# Antibody Fv design against a Bacillus inaquosorum family 2 glycosyltransferase

The starting design is an antibody Fv that sits on its target mainly through the heavy chain, with CDR-H3 lying along a loop and the strand that follows it. The target is a glycosyltransferase family 2 protein from Bacillus inaquosorum, possibly just one domain of it. All structures and binding effects here are computed, not measured.

Target sequence: MKASVIIPAYNSKERLYNSLLSLNQQECDEEFEVIVADNGSEDGTLSMLESFQADFPLIFTRIKENRGIAYGL

Starting design: VH: EVQLVESGAEVKKPGASVKVSCKASGYPSNVQIITWVRQAPGQGLEWMGWIRRRSGDTNYAQRLQGRVTMTTDTSTSTAYMELRSLRSDDTAVYYCARIRWPADYRPFKTLDPWGQGTLVTVSS VL: DIQMTQSPSSLSASVGDRVTITCRASQSISKYLNWYQQKPGKAPKLLISAASRLQSGVPSRFSGSGSGTDFTLTISSLQPDDFATYYCQQSYSDSFTFGQGTKLEIK

Predicted starting complex, target first:
């Protein structure tokens, strides 16, 4: 059974990092993935995400990047 | 930090089976997928397959279908790879490795860390 | 399966040289290529993920580039510690494949 954890993010680099570290350390009976939905952070959140080593499938998307191609994602 | 510790070297005769263990240690850790890769002497790396720890789902290299079984024991954080009907060309170092996911717009995988390797020698 | 072809199979170079190793995929794999370093008697070590993302603790003289089918690993100024065999590995599909390896010998 797979679960998706969706984390909205906006200029919350440190809080997000701590959440991801905690998820790396969770022993969970169910498989899960994490999706970070970034709403245009400018505080280094994307740089942190690109260097983060996840023990679970980790996907991120930027709402800003999706507007020019497809609305409503 | 996660470390993968493999079982000791083995010497087998053709036709026998071998079962290599891979124990994850380091705390706390959520190891979801263990991959097995082997390397014959002087040769490159050959992917053998992977196993998902919780579900037991496996994906085996087609060349090894029917001869390989991968299992896990979640209570001991240990993965196993069993290779049956051994031939002399199965002589190799057998590595386990953990899959990790660097963040990206789609999931993609790396192998990090690797176990130290288990030499299996098949000779008559 | 996606075939990964490395070039050259081996090379010798001097300390201080710039070294380039290439990897070609039989079909587009976007940027989903990893590079590993293996020293004799040791397990492989991840150097670069996603064609160009340098792993923590890897010296900055290592760099990677490419997308689609053609990828390169570059060592800008070769050091004695860089004697090793280098492997590319596609991570585009669930059935991983490795290049055959490039053995780098220091003159």
């Amino acid at each position: 059974m797979k679960a998706s954890v969706i984390i909205p993010a906006y200029n919350s680099k440190e809080r997000l990092y701590n959440s991801l570290l905690s998820l790396n350390q969770q022993e969970c009976d169910e498989e899960f993935e994490v999706i970070v939905a970034d709403n245009g952070s400018e505080d280094g959140t994307l740089s942190m995400l690109e260097s983060f080593q996840a023990d679970f499938p980790l996907i991120f998307t930027r709402i800003k990047e999706n507007r020019g191609i497809a609305y409503g994602l | 930090e996660v470390q993968l510790v493999e079982s000791g070297a083995e010497v087998k005769k053709p036709g026998a089976s071998v079962k290599v263990s891979c124990k994850a240690s380091g705390y706390p850790s959520n190891v979801q997928i263990i991959t097995w890769v082997r390397q014959a002497p002087g040769q490159g790396l050959e992917w053998m397959g992977w196993i998902r720890r919780r579900s037991g789902d496996t994906n085996y290299a087609q060349r090894l279908q029917g001869r390989v079984t991968m299992t896990t024991d979640t209570s001991t954080s240990t993965a196993y790879m069993e290779l049956r009907s051994l031939r002399s060309d199965d002589t190799a170092v057998y590595y386990c490795a953990r899959i990790r996911w660097p963040a990206d717009y789609r999931p993609f995988k790396t192998l990090d860390p690797w176990g130290q390797g288990t030499l299996v020698t098949v000779s008559s | 399966d996606i075939q990964m072809t490395q070039s050259p199979s081996s090379l010798s170079a001097s300390v201080g040289d710039r070294v380039t190793i290439t990897c070609r995929a039989s079909q587009s794999i976007s940027k989903y290529l990893n590079w590993y370093q293996q020293k004799p008697g040791k397990a492989p070590k991840l150097l670069i993920s996603a064609a160009s993302r340098l792993q923590s603790g890897v010296p900055s003289r290592f760099s990677g580039s490419g997308s689609g089918t053609d990828f390169t690993l570059t060592i800008s100024s070769l050091q004695p510690d860089d004697f090793a065999t280098y492997y590319c590995q596609q991570s585009y599909s669930d059935s991983f494949t490795f290049g055959q390896g490039t053995k780098l010998e220091i003159k």

Binder residues carry H: or L: for the heavy or light chain, and target residues have no prefix. Numbering is sequential along each chain.

In CDR-H3, H:Trp101 rests on Asp55, Phe56 and Pro57, and H:Ala103 on Leu49, Leu58 and Phe60. Backbone hydrogen bonds join H:Trp101 to Ala54 and H:Asp104 to Phe60. H:Arg98 and H:Arg100 form salt bridges with Asp55, while in CDR-H2, H:Arg52 pairs with Glu31 and H:Arg54 with Asp29. Each variant is made from the reference, the best design so far, and compared with it.

Variant 1. H:Asn30 to Ser shortens a CDR-H1 residue that lightly touches Leu23, Asn24, Gln26, Phe32 and Asp55. Predicted affinity falls, and the starting design remains the reference. The variant has no reliable pose, so its contacts are unknown. The light touches of the asparagine may matter in this particular design.

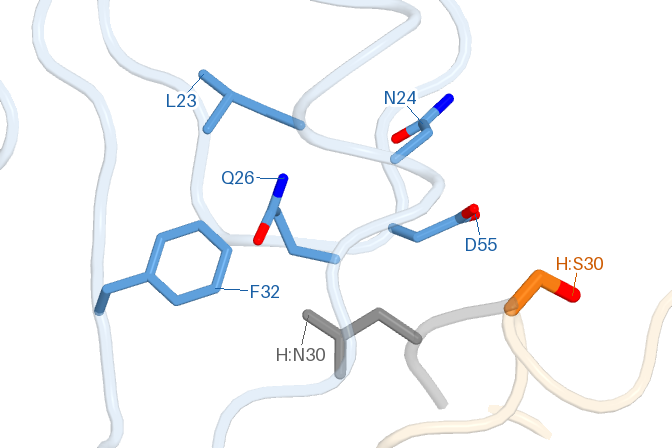
H:Asn30 to Ser near Leu23, Asn24, Gln26, Phe32 and Asp55, with the old side chain gray, the new one orange and target residues blue. Here and below, any dashes link polar atoms that lie close in one sampled model; a bond that most other predictions lack is treated as absent in the text.

Variant 2. H:Ser29 to Ala is combined with H:Ala103 to Arg. The serine grazes Glu27, and the alanine packs against Leu49, Leu58 and Phe60. Predicted binding is far weaker, and neither substitution is kept. The complex cannot be modelled with confidence. A long, charged side chain plausibly fits badly against that hydrophobic patch, but the two effects cannot be separated.

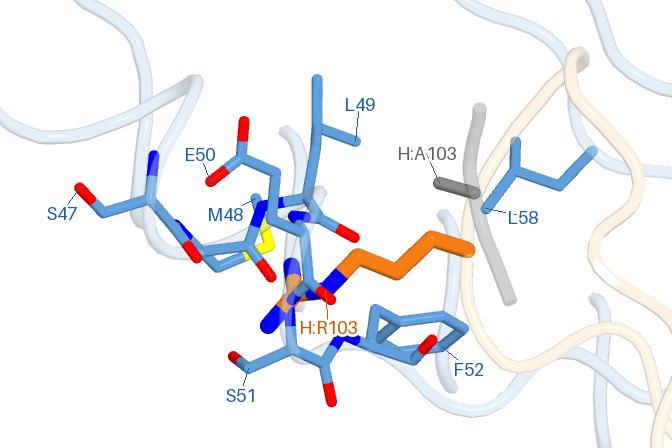
H:Ala103 to Arg, laid onto the earlier design's pose, near Leu49, Glu50, Phe52 and Leu58.

Variant 3. H:Gln32 to Arg replaces a CDR-H1 residue in marginal contact with Phe32, Asp55, Phe56 and Pro57. Predicted affinity rises, and this variant becomes the reference. The arginine packs on Phe32 and hydrogen-bonds to the backbone of Asn24, Gln26 and Asp55. Its length and its donor-rich guanidinium group probably let it bridge carbonyls in separate parts of the target that glutamine cannot span.

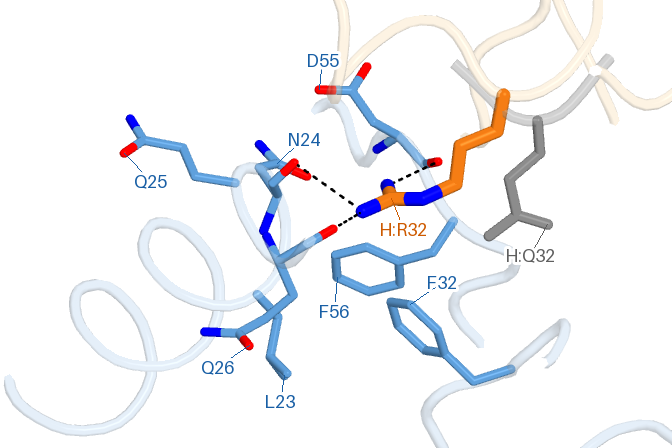
H:Gln32 to Arg among Leu23, Asn24, Gln26, Phe32 and Asp55.

Variant 4. H:Tyr105 to Ser comes with L:Gln55 to Glu. The tyrosine lies against Phe60 and Thr61, and the glutamine hydrogen-bonds to Gln53. The pair weakens predicted binding and is dropped. No dependable pose emerges. Lost ring packing could contribute, as could trading an amide that donates hydrogen bonds for a carboxylate near an acidic surface.

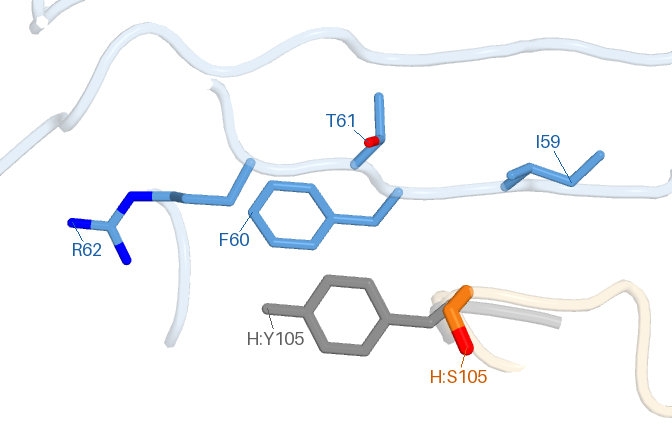
H:Tyr105 to Ser beside Ile59, Phe60, Thr61 and Arg62.

Variant 5. L:Ser49 to Asp alters a framework residue that just reaches Gln53. Predicted affinity falls sharply, so the serine stays. Without a trustworthy pose the cause is uncertain, but aspartate may be costly to bury at the edge of a target segment that already carries Glu50 and Asp55.

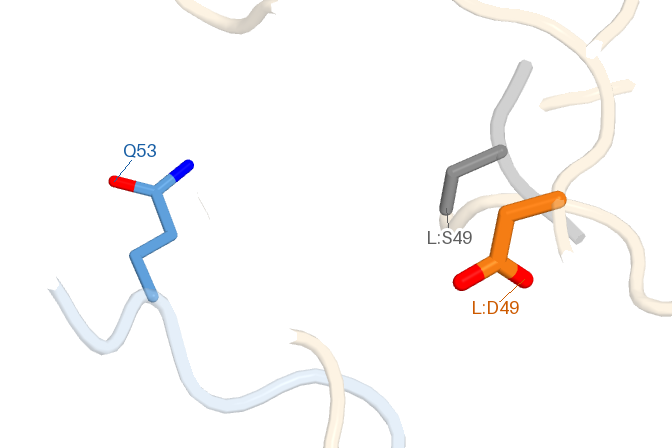
L:Ser49 to Asp next to Gln53.

Variant 6. H:Ser29 to Leu enlarges a residue that now packs against Glu27. Predicted binding is weaker, and the reference is unchanged. The variant's placement is too uncertain to assign contacts. A bulky hydrocarbon is probably a poorer neighbour for the glutamate than a small hydroxyl side chain.

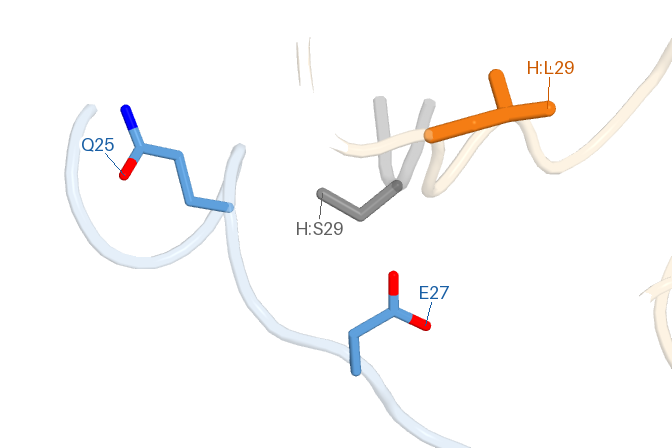
H:Ser29 to Leu, laid onto the earlier design's pose, near Gln25 and Glu27.

Variant 7. H:Trp101 to Tyr is paired with H:Asp112 to His. The tryptophan covers Ala54 through Pro57 and shares a backbone hydrogen bond with Ala54, while the aspartate has no steady target contact. Predicted binding is stronger, and both substitutions enter the reference. Tyrosine keeps the same contacts, histidine makes no steady one, and H:Asn30 loses its packing on Asp55. The contacts do not explain the gain. Removing a negative charge near an acidic target may help, but neither substitution is tested alone.

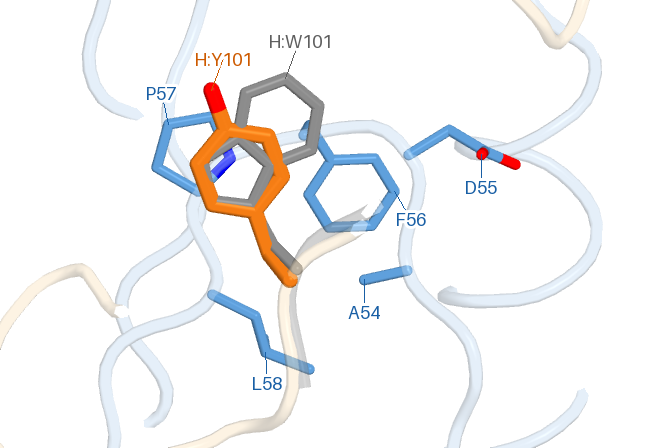
H:Trp101 to Tyr against Ala54, Asp55, Phe56 and Pro57.

Variant 8. H:Pro107 to Phe changes a CDR-H3 residue seated on Pro57 and Ile59. A large fall in predicted affinity follows, and the proline is retained. No convincing pose is found. The phenyl ring is probably too large for a place where the loop lies close to the target strand.

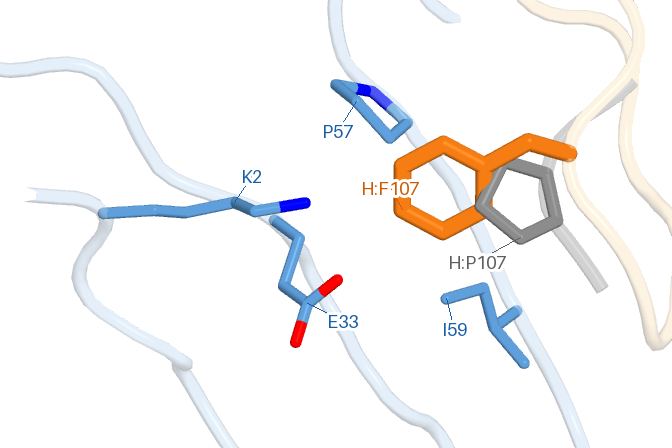
H:Pro107 to Phe near Lys2, Glu33, Pro57 and Ile59.

Variant 9. H:Arg106 to Gly removes a side chain that only brushes Ile59. Predicted binding is much weaker, so the arginine stays. The pose is unreliable, and so faint a contact hardly accounts for the loss. Glycine may loosen CDR-H3, or the positive charge may help at a distance.

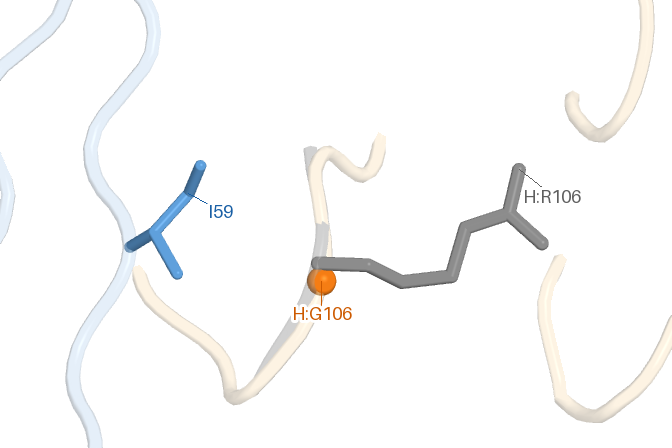
H:Arg106 to Gly beside Ile59.

Variant 10. H:Arg53 to Tyr replaces a CDR-H2 residue that forms a salt bridge with Glu27. Predicted affinity is about the same, and the reference stands. Tyrosine has no steady target contact, and H:Arg54 stops packing on Cys28. Meanwhile H:Pro28 settles against Gln25, and H:Asn30 hydrogen-bonds to the Asn24 backbone. Either these gains offset the losses or the salt bridge contributes little.

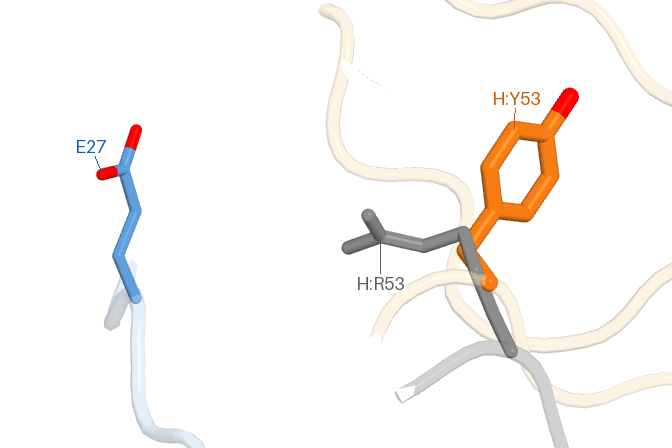
H:Arg53 to Tyr near Glu27.

Variant 11. H:Pro102 to Arg changes a CDR-H3 residue in slight contact with Phe52 and Leu58. Predicted affinity rises, making this the new reference. The arginine hydrogen-bonds to the Glu50 backbone and packs along Ser51 and Gln53. It probably suits this helix end, where exposed carbonyls and partial negative charge favor a positive donor. The gain comes although H:Arg53 and H:Arg54 lose salt bridges with Glu27 and H:Asp104 loses a backbone hydrogen bond with Leu58.

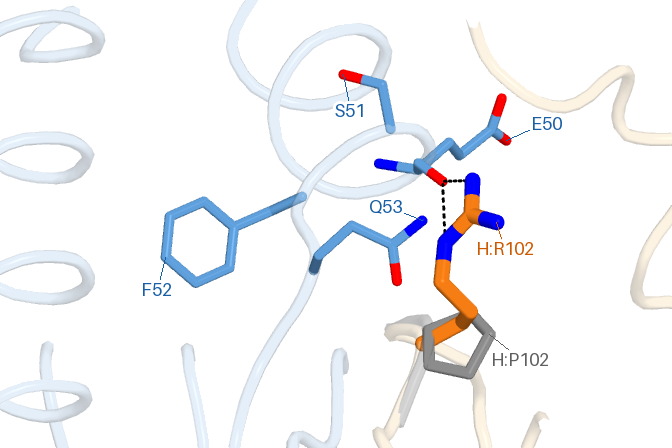
H:Pro102 to Arg alongside Glu50, Ser51, Phe52 and Gln53.

Variant 12. L:Arg53 to Ile shortens a CDR-L2 residue that rests against Glu50. Predicted binding is essentially unchanged, and the substitution is not kept. Isoleucine scarcely reaches Glu50, but H:Arg102 gains a hydrogen bond to the Ser51 backbone and H:Asp104 regains its bond with Leu58. The light-chain contact appears replaceable.

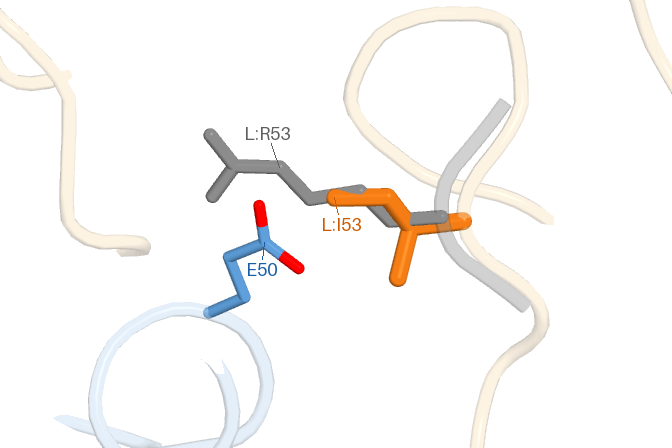
L:Arg53 to Ile next to Glu50.

Variant 13. H:Asn30 to Ser is tried on the current reference, where the asparagine skims Asn24, Gln25 and Asp55. Predicted affinity holds level, and the reference stays. Serine packs on Asp55, H:Asp104 recovers its backbone bond with Leu58, and L:Arg53 loses its packing on Glu50. The contrast with variant 1 suggests that this position matters less now, perhaps because H:Arg32 anchors the same region.

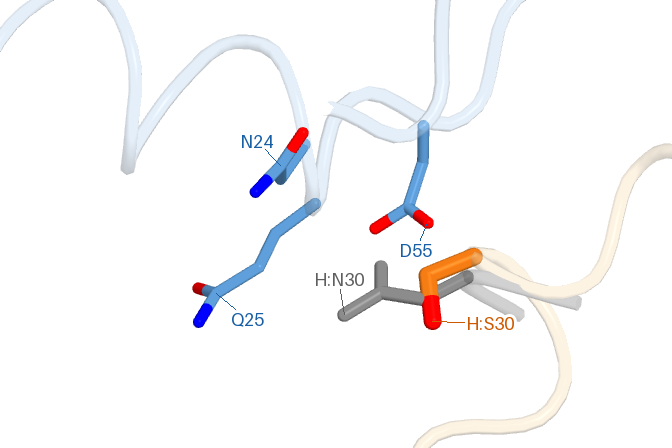
H:Asn30 to Ser near Asn24, Gln25 and Asp55.

Variant 14. H:Pro107 to Thr revisits the residue lying on Pro57 and Ile59. There is no clear change in predicted binding, so proline remains. Threonine keeps the Pro57 contact and trades Ile59 packing for a hydrogen bond to the Leu58 backbone, while H:Arg102 no longer packs on Ser51. Together with variant 8, this suggests that compact size matters more than the proline ring itself.

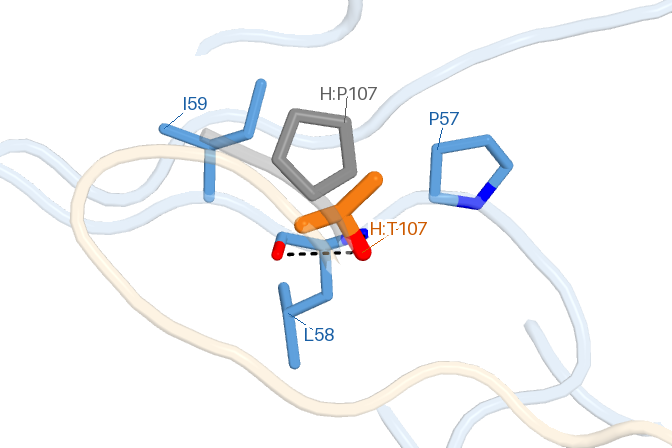
H:Pro107 to Thr against Pro57, Leu58 and Ile59.

Variant 15. H:Tyr105 to Ser is made alone, with the tyrosine now only grazing Ile59 and Phe60. Predicted affinity stays much the same, and the reference is retained. Serine touches the same residues just as lightly, so the ring seems dispensable here. That casts suspicion on L:Gln55 to Glu in variant 4, though the tyrosine was more closely packed then.

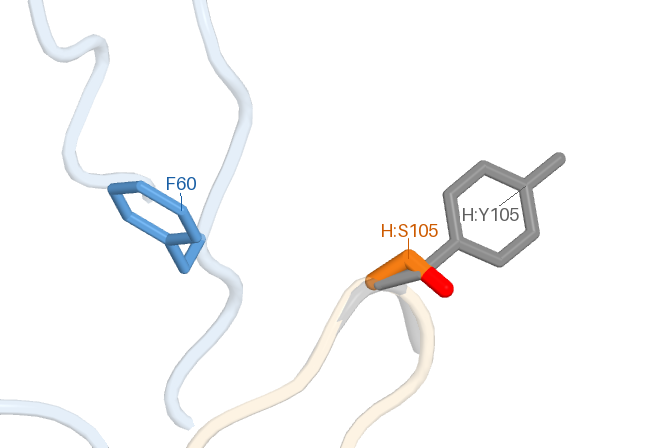
H:Tyr105 to Ser beside Phe60.

Variant 16. H:Asn30 to Gln lengthens the amide that lightly contacts Asn24, Gln25 and Asp55. Predicted binding is neither clearly stronger nor weaker, and the asparagine stays. Glutamine packs on Asn24 and Gln25, but closer contact at this apparently tolerant position seems to add little.

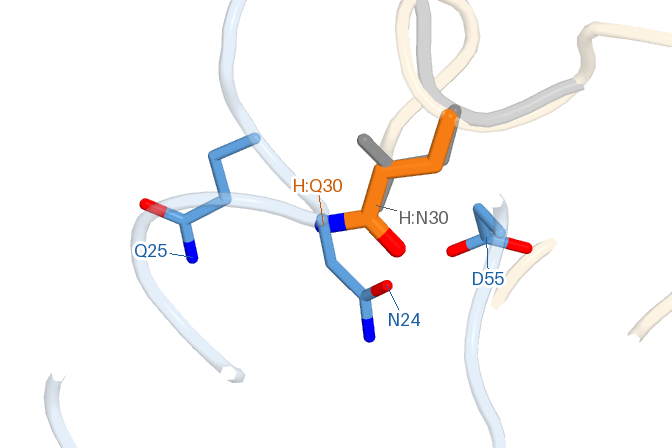
H:Asn30 to Gln near Asn24, Gln25 and Asp55.

The best design overall is variant 11, which carries H:Gln32 to Arg, H:Trp101 to Tyr, H:Pro102 to Arg and H:Asp112 to His. Its predicted binding is far stronger than that of the starting design, and its interface is modelled with moderate confidence. In this model H:Arg32 also hydrogen-bonds to the Leu23 backbone, and H:His112 to Gln53.

Final design: VH: EVQLVESGAEVKKPGASVKVSCKASGYPSNVRIITWVRQAPGQGLEWMGWIRRRSGDTNYAQRLQGRVTMTTDTSTSTAYMELRSLRSDDTAVYYCARIRYRADYRPFKTLHPWGQGTLVTVSS VL: DIQMTQSPSSLSASVGDRVTITCRASQSISKYLNWYQQKPGKAPKLLISAASRLQSGVPSRFSGSGSGTDFTLTISSLQPDDFATYYCQQSYSDSFTFGQGTKLEIK

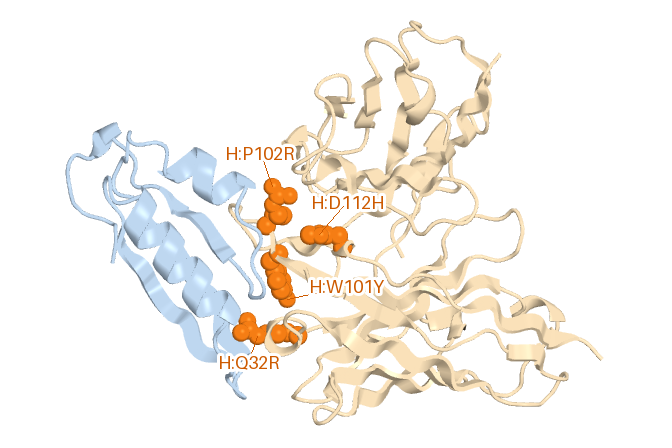
The whole final complex, with the target pale blue, the binder pale orange and the side chains that differ from the start as orange spheres.

The predictions favor long, positive hydrogen-bond donors that reach this target's backbone: H:Arg32 at Leu23, Asn24, Gln26 and Asp55, and H:Arg102 at Glu50. Salt bridges from H:Arg52, H:Arg54, H:Arg98 and H:Arg100 to Glu31, Asp29 and Asp55 appear in both the starting and final models, though no variant tests them. Along CDR-H3, the favored pattern is an aromatic ring at H:101 over Ala54 to Pro57, a compact residue at H:107, arginine at H:106 and, less certainly, a small residue at H:103 against Leu49 and Leu58. Positions H:30, H:53, H:105 and L:53 tolerate the substitutions tried in the later references.

The predictions argue against bulk at H:29 and H:107, glycine at H:106, and added negative charge near Gln53, most clearly at L:49.